# Reading a Minibinder's Interface, Edit by Edit: The Mytilus FLYWCH-Type Domain-Containing Protein

The target is the FLYWCH-type domain-containing protein from Mytilus.

Target sequence: MANAQLNIQFVENRLGKENLVYNNYKYRVKTKRGDRCYWRCVKSDCTATINTLNRIPVTIRDLHNHPSDPVQLNVDQVLKRMKERCLVESTPVPTIYEDELVKLRNRDWDNDSERLVQSMPTFTTCKTSLYTQRSKTMHQLPNSRQEINLEDK

Starting binder sequence: DVADLIEELAASRDADEMRRLVAEIRESAAASGIKPVIRESIEPDDPSGLPRYILALKDPSGKGLPFGELPGSTNLASWRRALQ

Co-folded model of the target and the binder:
Amino acid sequence: MANAQLNIQFVENRLGKENLVYNNYKYRVKTKRGDRCYWRCVKSDCTATINTLNRIPVTIRDLHNHPSDPVQLNVDQVLKRMKERCLVESTPVPTIYEDELVKLRNRDWDNDSERLVQSMPTFTTCKTSLYTQRSKTMHQLPNSRQEINLEDK
Amino acid sequence: DVADLIEELAASRDADEMRRLVAEIRESAAASGIKPVIRESIEPDDPSGLPRYILALKDPSGKGLPFGELPGSTNLASWRRALQ
Repeated sequence: MANAQLNIQFVENRLGKENLVYNNYKYRVKTKRGDRCYWRCVKSDCTATINTLNRIPVTIRDLHNHPSDPVQLNVDQVLKRMKERCLVESTPVPTIYEDELVKLRNRDWDNDSERLVQSMPTFTTCKTSLYTQRSKTMHQLPNSRQEINLEDK
Repeated sequence: DVADLIEELAASRDADEMRRLVAEIRESAAASGIKPVIRESIEPDDPSGLPRYILALKDPSGKGLPFGELPGSTNLASWRRALQ
């Protein structure tokens, strides 16, 4: 069967819980029963749902009471990439943050650029989460340059 | 020029100077046909109280432009190259 490629992604929030992303909407787990998972839109007053079996969508009720947020999805993907690099690389954490921001210049600009600037966290806002990811691997930083703590607190 | 102003902003340690430089960047970019998108952020747990700026510059063609945070660790060479 040719799969109609649903734009389905699974992401992790900062608490380690999975969220499902579909059509630029985000869903959290409502109920999990073995291989079946029942997902609900993360917006508290939205009733949209997706049901999965073995992580494959089997029912989609995506009638949302709010517009999608492709900008927040983009921000979430950037943060996810930063965290992944923090887990697997010895690159200094501030360097990872800056590298991922610069990569945004190489993406298609769209009408969401203003919203992207408004939504992107500063390094200070996300640094604790990034250093926490780094510590999970117990890797040593390549610390001949200890720049992470050079600035006054 | 806008690149020079960005370098000054990156090196600034004075909030009033930073805000003046941001206004100059907006004016200089507009005169050059470059649309600046700039957000000021005041970090509540930063004892310096200095603003930080997340910014992107969009030229009229919509080509990829620098996206970054100032002041601090930024790739100023990438900024200058993008603005040439």

Every structure and every binding effect below is computed from models, not measured, so read each one as a prediction.

## Round 1: P47Y/R81E

Could you give me your best estimate of whether P47Y/R81E strengthens, weakens or preserves binding to the target?

Prediction: Weakens, and by a large margin, by this estimate.

P47 is in a loop of the binder and R81 is in its third helix. Neither has a steady contact with the target in the starting design. The edits put a bulky aromatic ring at 47 and reverse the charge at 81, and the model then finds no reliable placement for the binder. The contacts do not explain why, and the two edits cannot be told apart. The starting design remains the current lead.

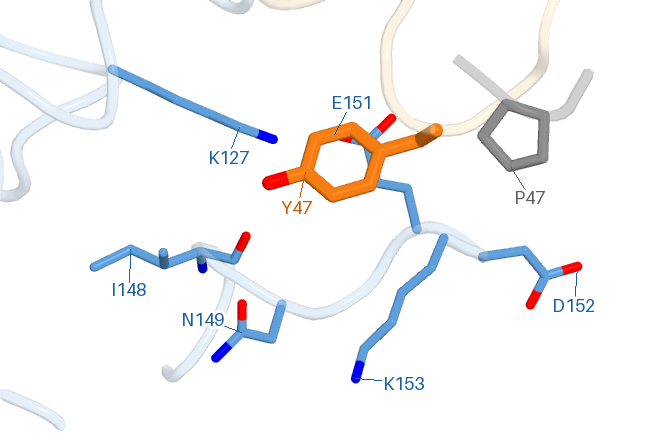
P47Y laid onto the earlier design's pose, with the old side chain gray, the new one orange and target residues K127, I148, N149, E151, D152 and K153 blue. Each close-up shows one of several predicted models, with close polar atoms joined by dashes; the discussion ignores those that don't recur across predictions.

## Round 2: L55K/F67Y

What is the expected binding outcome of L55K/F67Y?

Prediction: Probably much diminished binding.

The binder's F67, on strand 3, packs against the target's L101, L104, L116, V117 and M120, a largely greasy surface. L55, on strand 2, only grazes V117. With both edits the pose is no longer dependable, so no new contacts can be read. A likely reason is polarity: lysine adds a charge and tyrosine a hydroxyl near nonpolar target residues. The round does not show which edit matters more, and the lead is unchanged.

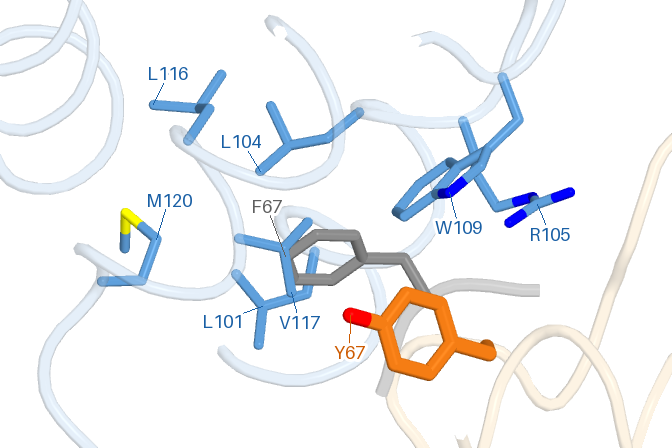
F67Y, with target residues L101, L104, R105, W109, L116, V117 and M120.

## Round 3: S41I/K63R

Does S41I/K63R render the binder less effective at binding the target?

Prediction: No; about equally effective.

S41, on the binder's strand 1, brushes the target's T122, and isoleucine packs against it more fully. K63, in a loop, has no steady partner, while arginine there lightly touches R107 and W109. The binder's F67 also gains packing on W109. These additions bring no predicted benefit, and the contacts do not say why. Neither edit is carried forward.

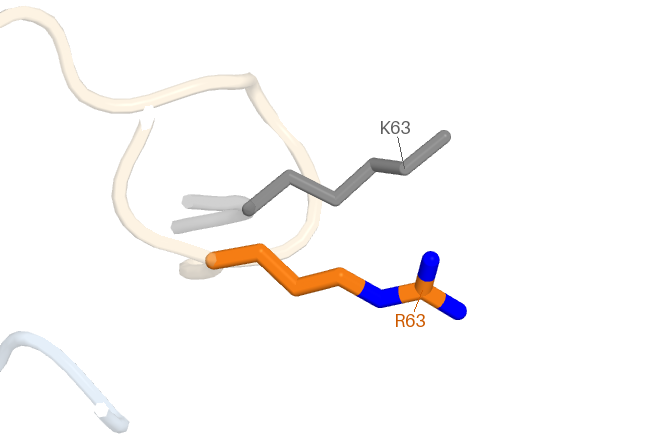
K63R, with no target residue close enough to be drawn.

## Round 4: T74I

Quick sanity check on T74I: gain, loss, or wash?

Prediction: Wash.

T74 is in a loop of the binder, and its backbone hydrogen-bonds to the target's E98. With isoleucine that bond is gone. The new side chain packs against E98 instead, as does the neighboring N75. Perhaps the exchange evens out because a nonpolar side chain has little to offer a charged one beyond simple packing. T74 stays in the lead.

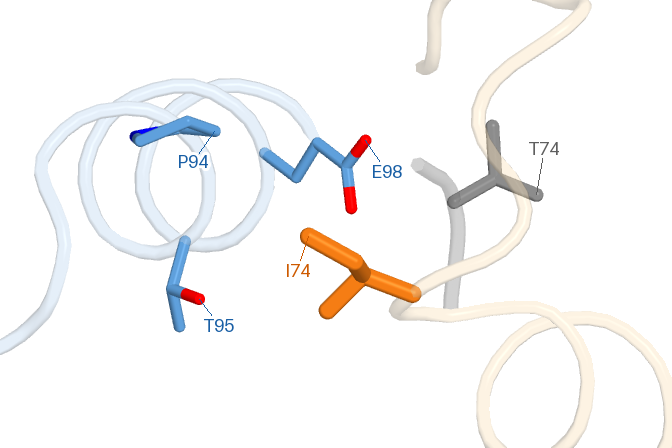
T74I, with the old binder laid onto the new pose and target residues P94, T95 and E98.

## Round 5: I54Y/G64K

Which direction does binding move with I54Y/G64K?

Prediction: Downward, and steeply.

The binder's I54, on strand 2, packs against the target's V117, M120 and T122. G64, in a loop, lies lightly against R105 and W109. After the edits no trustworthy pose remains. Tyrosine is much larger than isoleucine and may not fit where I54 is already packed, though the lysine at 64 could be equally to blame. The lead keeps I54 and G64.

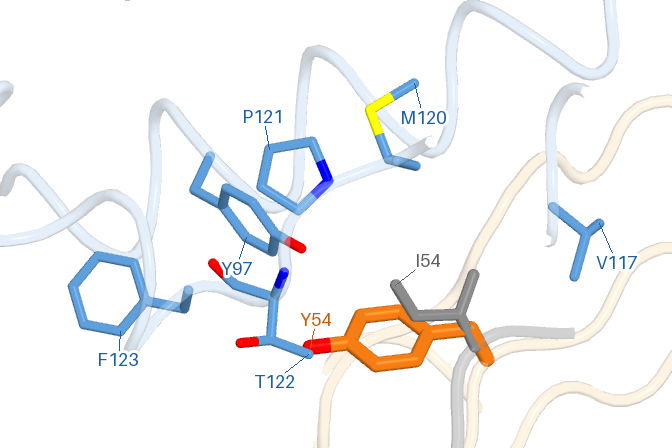
I54Y laid onto the earlier design's pose, with target residues Y97, V117, M120, P121, T122 and F123.

## Round 6: R39D/L55Q

If the binder carried R39D/L55Q, would its binding to the target get stronger?

Prediction: No, it would weaken instead, and severely.

R39, on the binder's strand 1, uses its side chain to hydrogen-bond to the backbone of the target's V117, Q118 and M120, and it also packs on V117 and Q118. L55 makes only a faint contact with V117. The edited binder has no pose worth reading. Aspartate is short and negatively charged, so it probably cannot stand in for a long, positive arginine. L55Q may contribute too. The lead does not change.

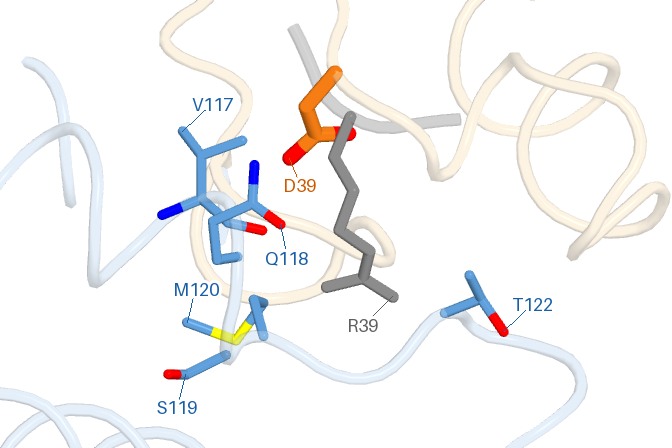
R39D laid onto the earlier design's pose, with target residues V117, Q118, S119, M120 and T122.

## Round 7: K58Y/G72N

Could you give me your best estimate of whether K58Y/G72N strengthens, weakens or preserves binding to the target?

Prediction: Strengthens, by this estimate.

K58, on the binder's strand 2, packs against the target's W109, and tyrosine packs there too. G72, in a loop, touches nothing steadily, while asparagine makes a slight contact with E98. The backbone hydrogen bond from T74 to E98 is lost. A plausible reason for the gain is that an aromatic ring suits tryptophan better than a lysine chain does, but the edits arrive together and the credit cannot be divided. Both are carried forward, and the current lead is now the starting design with K58Y/G72N.

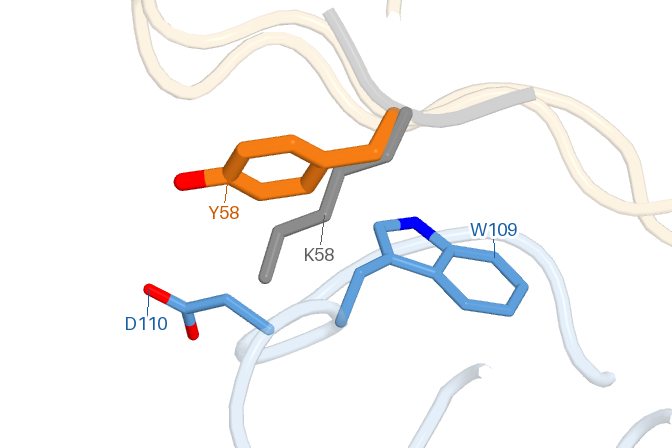
K58Y, with target residues W109 and D110.

## Round 8: R39M/A56Q

What is the expected binding outcome of R39M/A56Q?

Prediction: Probably much diminished binding.

In the lead, R39 still hydrogen-bonds through its side chain to the backbone of the target's V117, Q118 and M120. A56, on the binder's strand 2, rests lightly on V117. The edits leave no dependable pose. Methionine is similar in length to arginine but uncharged, and it cannot supply those hydrogen bonds, which may be the problem. The larger, polar glutamine at 56 is not ruled out as a cause. The lead stands.

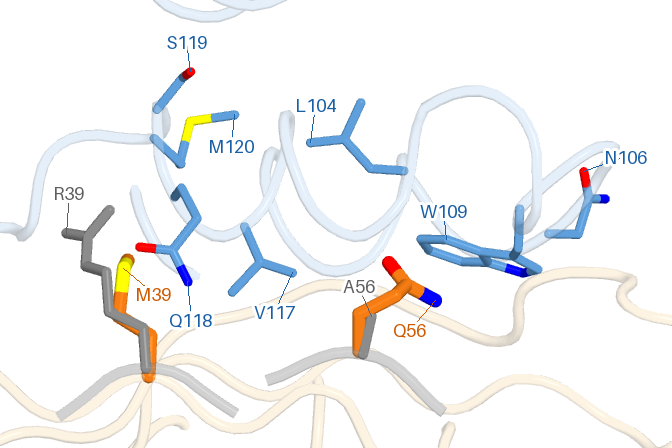
R39M and A56Q laid onto the earlier design's pose, with target residues L104, N106, W109, V117, Q118, S119 and M120.

## Round 9: R39E/E43D

Does R39E/E43D render the binder less effective at binding the target?

Prediction: Yes, far less effective.

R39 holds the target's backbone at V117, Q118 and M120. E43, in a binder loop, hydrogen-bonds to T122 and packs on T122 and T124. Once both are edited, the model cannot place the binder with any assurance. E43D keeps its charge and loses only a little length, whereas R39E reverses the charge, so the change at 39 is the more drastic one. That makes it the likelier culprit, not a proven one. Neither edit is kept.

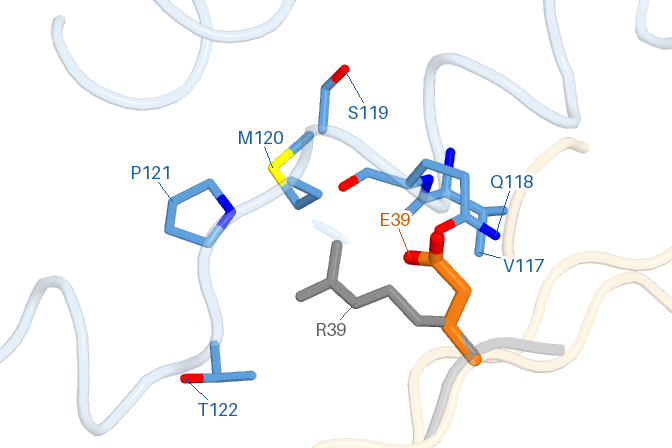
R39E laid onto the earlier design's pose, with target residues V117, Q118, S119, M120, P121 and T122.

## Round 10: T74L

Quick sanity check on T74L: gain, loss, or wash?

Prediction: Wash.

In the current lead, the binder's T74 hydrogen-bonds to the target's E98 and packs against it. Leucine gives up both and packs on P94 instead. It seems that a nonpolar contact with proline roughly pays for the lost polar one. As with T74I, the loop tolerates the edit without profiting from it, and the lead keeps threonine.

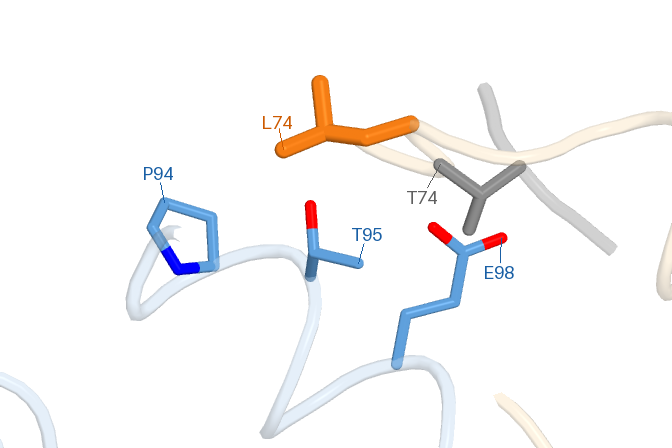
T74L, with target residues P94, T95 and E98.

## Round 11: V37T/L57I

Which direction does binding move with V37T/L57I?

Prediction: Downward.

V37, on the binder's strand 1, packs against the target's E114 and V117, and threonine packs against the same two residues. L57, on strand 2, has no steady target contact before or after. The contact picture therefore does not account for the loss. One possibility is that threonine's polar hydroxyl suits V117 less well than valine's purely nonpolar side chain, but L57I could matter as well. The lead is retained.

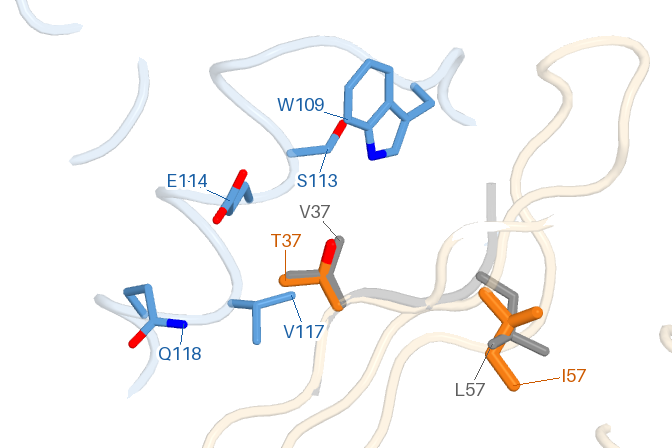
V37T and L57I, with target residues W109, S113, E114, V117 and Q118.

## Round 12: R39Q

If the binder carried R39Q, would its binding to the target get stronger?

Prediction: No, it would weaken instead.

This edit tests position 39 by itself. Glutamine keeps the side-chain hydrogen bonds to the backbone of the target's V117, Q118 and M120, along with the packing on V117 and Q118. The binder's I38 even gains a backbone hydrogen bond to Q118. However, E43 no longer packs on T122, nor I54 on V117. Glutamine is shorter than arginine and uncharged, which may be why the surrounding contacts loosen. R39 remains in the lead.

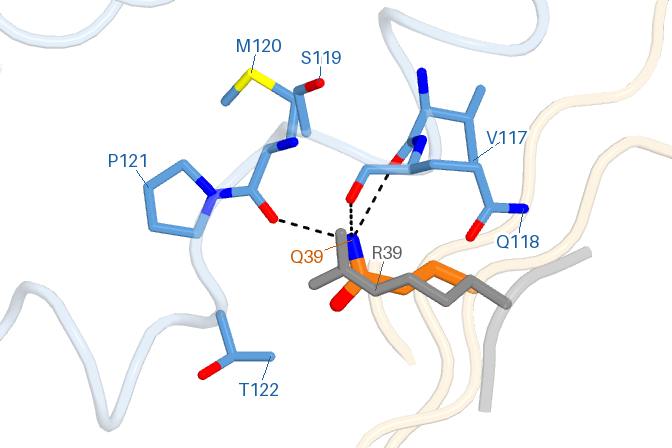
R39Q, with target residues V117, Q118, S119, M120, P121 and T122.

## Round 13: I54P/F67M

Could you give me your best estimate of whether I54P/F67M strengthens, weakens or preserves binding to the target?

Prediction: Weakens, and by a large margin, by this estimate.

I54 packs on the target's V117, M120 and T122. F67 packs on L101, L104, L116 and V117, and its backbone pairs with that of V102. With both edited, the pose cannot be relied on. Methionine is nonpolar like phenylalanine but has no aromatic ring, and that may be what the site misses. Proline at 54 is just as open to suspicion. The lead holds.

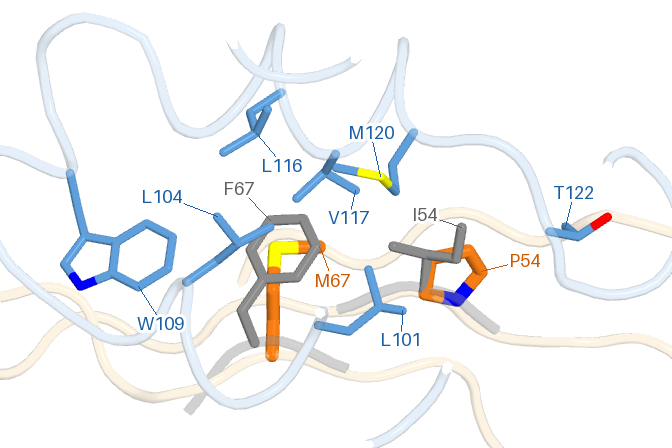
F67M and I54P laid onto the earlier design's pose, with target residues L101, L104, W109, L116, V117, M120 and T122.

## Round 14: N75Q/S78A

What is the expected binding outcome of N75Q/S78A?

Prediction: Probably diminished binding.

N75, in a binder loop, packs on the target's V102, and the longer glutamine reaches E98 as well. S78, in helix 3, makes a slight contact with V102 that alanine, being smaller, gives up. One contact is gained and a weak one lost, which does not clearly explain the decline, and the edits are not separated. The lead goes on with N75 and S78.

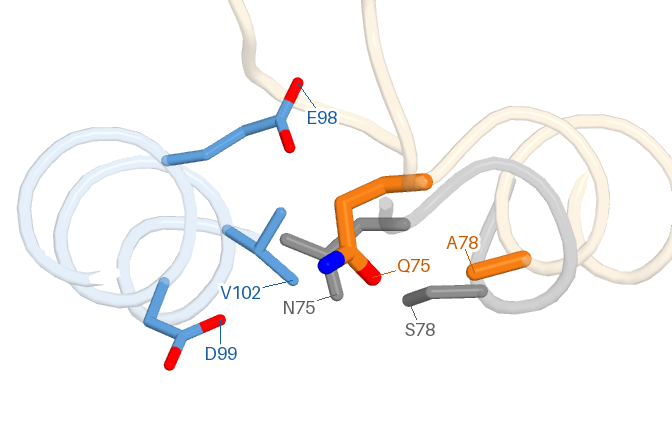
N75Q and S78A, with target residues E98, D99 and V102.

## Round 15: F67Y/E69D

Does F67Y/E69D render the binder less effective at binding the target?

Prediction: Yes, far less effective.

F67 sits among the target's nonpolar L101, L104, L116 and V117. E69, farther along the binder's strand 3, hydrogen-bonds to Y97 and to the backbone of F123, and packs on Y97 and T122. No believable pose survives the edits. Aspartate keeps the charge but is shorter, so it may fall short of those partners. F67Y also accompanies the heavy loss in round 2, so neither edit can be singled out. The lead is untouched.

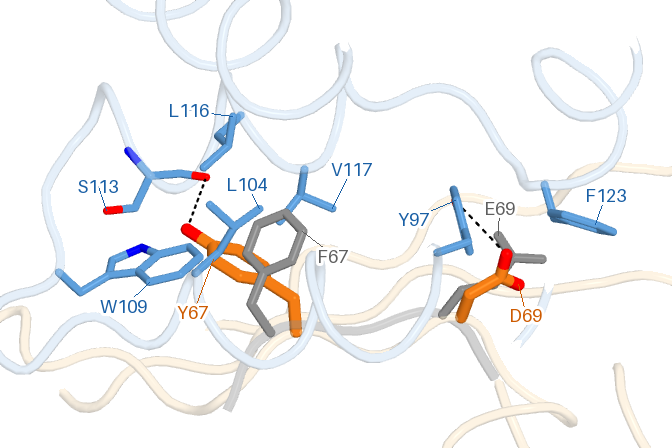
F67Y and E69D, with target residues Y97, L104, W109, S113, L116, V117 and F123.

## Round 16: A56G/E69H

Quick sanity check on A56G/E69H: gain, loss, or wash?

Prediction: Loss, and a large one.

A56 merely skims the target's V117, while E69 has its hydrogen bonds to Y97 and the F123 backbone. After the edits the binder's placement is unreliable. Histidine lacks glutamate's negative charge and has a bulkier ring, so it is probably a poor replacement. The small change from alanine to glycine may also play a part. Both original residues stay.

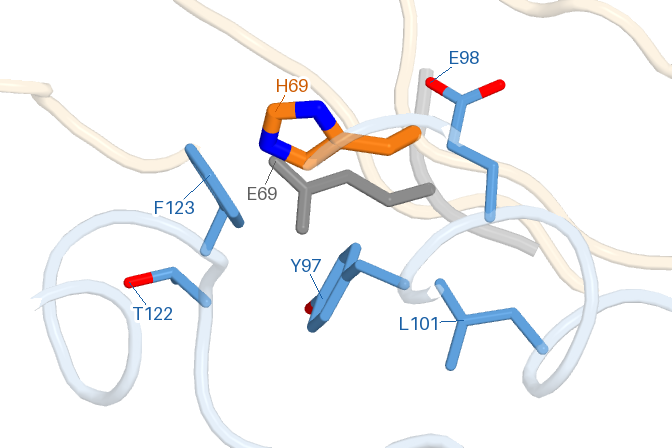
E69H, with target residues Y97, E98, L101, T122 and F123.

## Round 17: P66R

Which direction does binding move with P66R?

Prediction: Upward, and by a lot.

P66, on the binder's strand 3, barely meets the target's R105. Arginine forms a salt bridge with E98 and packs on V102. Nearby, S73 gains a hydrogen bond to E98, and the backbone of T74 gains one too, while I54 loses its packing on M120. The natural inference is that a positive side chain answers the negative E98. This edit is made alone, so the predicted gain belongs to it. The current lead now carries K58Y/G72N/P66R.

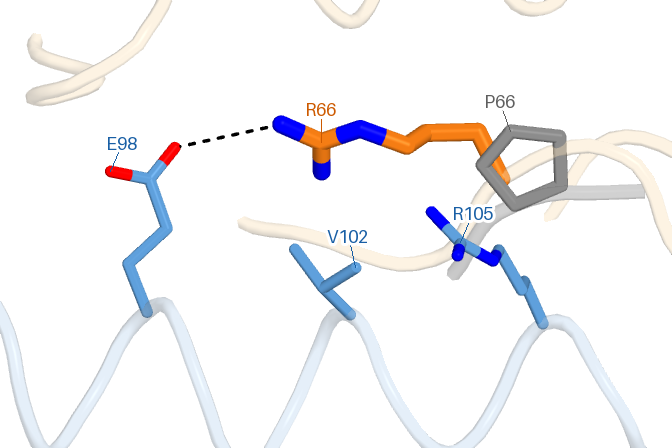
P66R, with target residues E98, V102 and R105.

## Round 18: L65A

If the binder carried L65A, would its binding to the target get stronger?

Prediction: No, it would weaken instead, and severely.

L65, on the binder's strand 3, hardly contacts the target's R105, while alanine packs on W109. I54 packs on M120 again, and the backbone of K63 hydrogen-bonds to R105. Against that, R66 loses its salt bridge with E98, Y58 its hydrogen bond to S113, and G62 its backbone pairing with W109. Alanine is much smaller than leucine, which may let the neighboring residues shift. L65 stays in the lead.

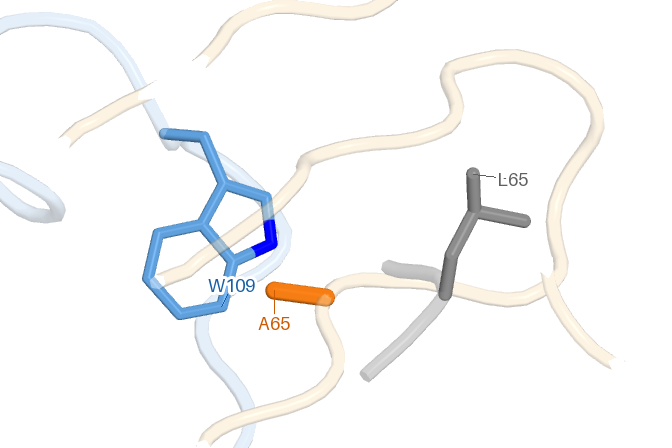
L65A, with target residue W109.

## Round 19: A56T/E69P

Could you give me your best estimate of whether A56T/E69P strengthens, weakens or preserves binding to the target?

Prediction: Weakens, and by a large margin, by this estimate.

A56 lies lightly on the target's V117, and E69 bonds to Y97 and the backbone of F123. The edited binder has no secure pose. Proline's side chain is uncharged and nonpolar, so it cannot replace glutamate's hydrogen bonds, a probable reason for the loss. Threonine at 56 remains a possible contributor. The lead is kept as it is.

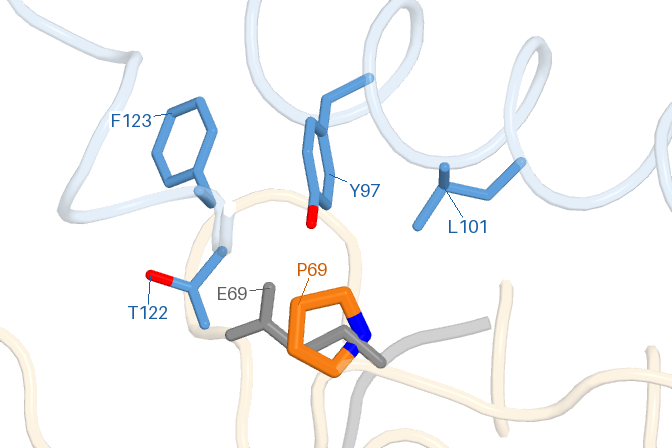
E69P laid onto the earlier design's pose, with target residues Y97, L101, T122 and F123.

## The Best Design: K58Y/G72N/P66R

The best design overall is the starting binder with K58Y, G72N and P66R, and its predicted binding is far better than the start's.

Final binder sequence: DVADLIEELAASRDADEMRRLVAEIRESAAASGIKPVIRESIEPDDPSGLPRYILALYDPSGKGLRFGELPNSTNLASWRRALQ

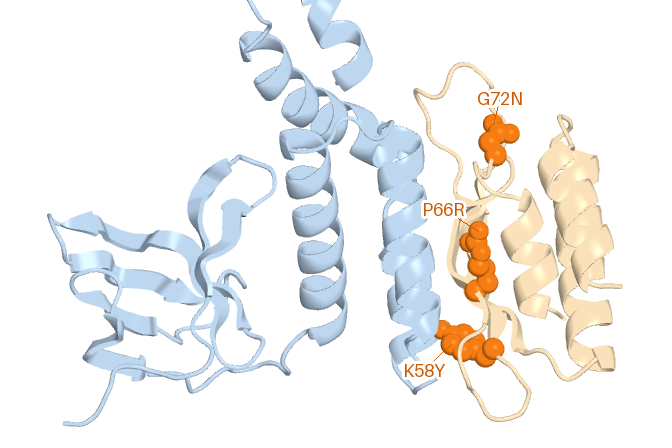
The whole final complex, target pale blue and binder pale orange, with the side chains that differ from the start as orange spheres.

## What This Target Wants from a Binder

The predictions favor a nonpolar, aromatic center with charged and polar contacts around it. At the center, the binder's F67 fills the surface formed by the target's L101, L104, L116 and V117. Tyrosine and methionine both accompany large losses there, though always beside a second edit. I54 and V37 add nonpolar packing around V117, and the evidence against replacing them is likewise from paired edits.

Position 39 favors a long, positive arginine that can reach the target's backbone near V117 and M120. Glutamine alone weakens predicted binding, and aspartate, glutamate and methionine appear only in pairs that do far worse. At 69, glutamate suits Y97 and F123, while aspartate, histidine and proline all come with heavy losses, each alongside another edit. E43 appears useful at T122, but its one test is tied to R39E.

The target's E98 favors a positive partner, and P66R is the clearest single gain. L65 deserves to stay large and nonpolar despite its slight contact, since alanine alone costs a great deal. Tyrosine at 58 looks well matched to W109, though its benefit is shared with G72N. Position 74 is forgiving: isoleucine and leucine change little.

What the predictions advise against is placing polar or mismatched groups in the nonpolar center, shortening or reversing the charges at 39 and 69, and judging a residue by its visible contacts alone.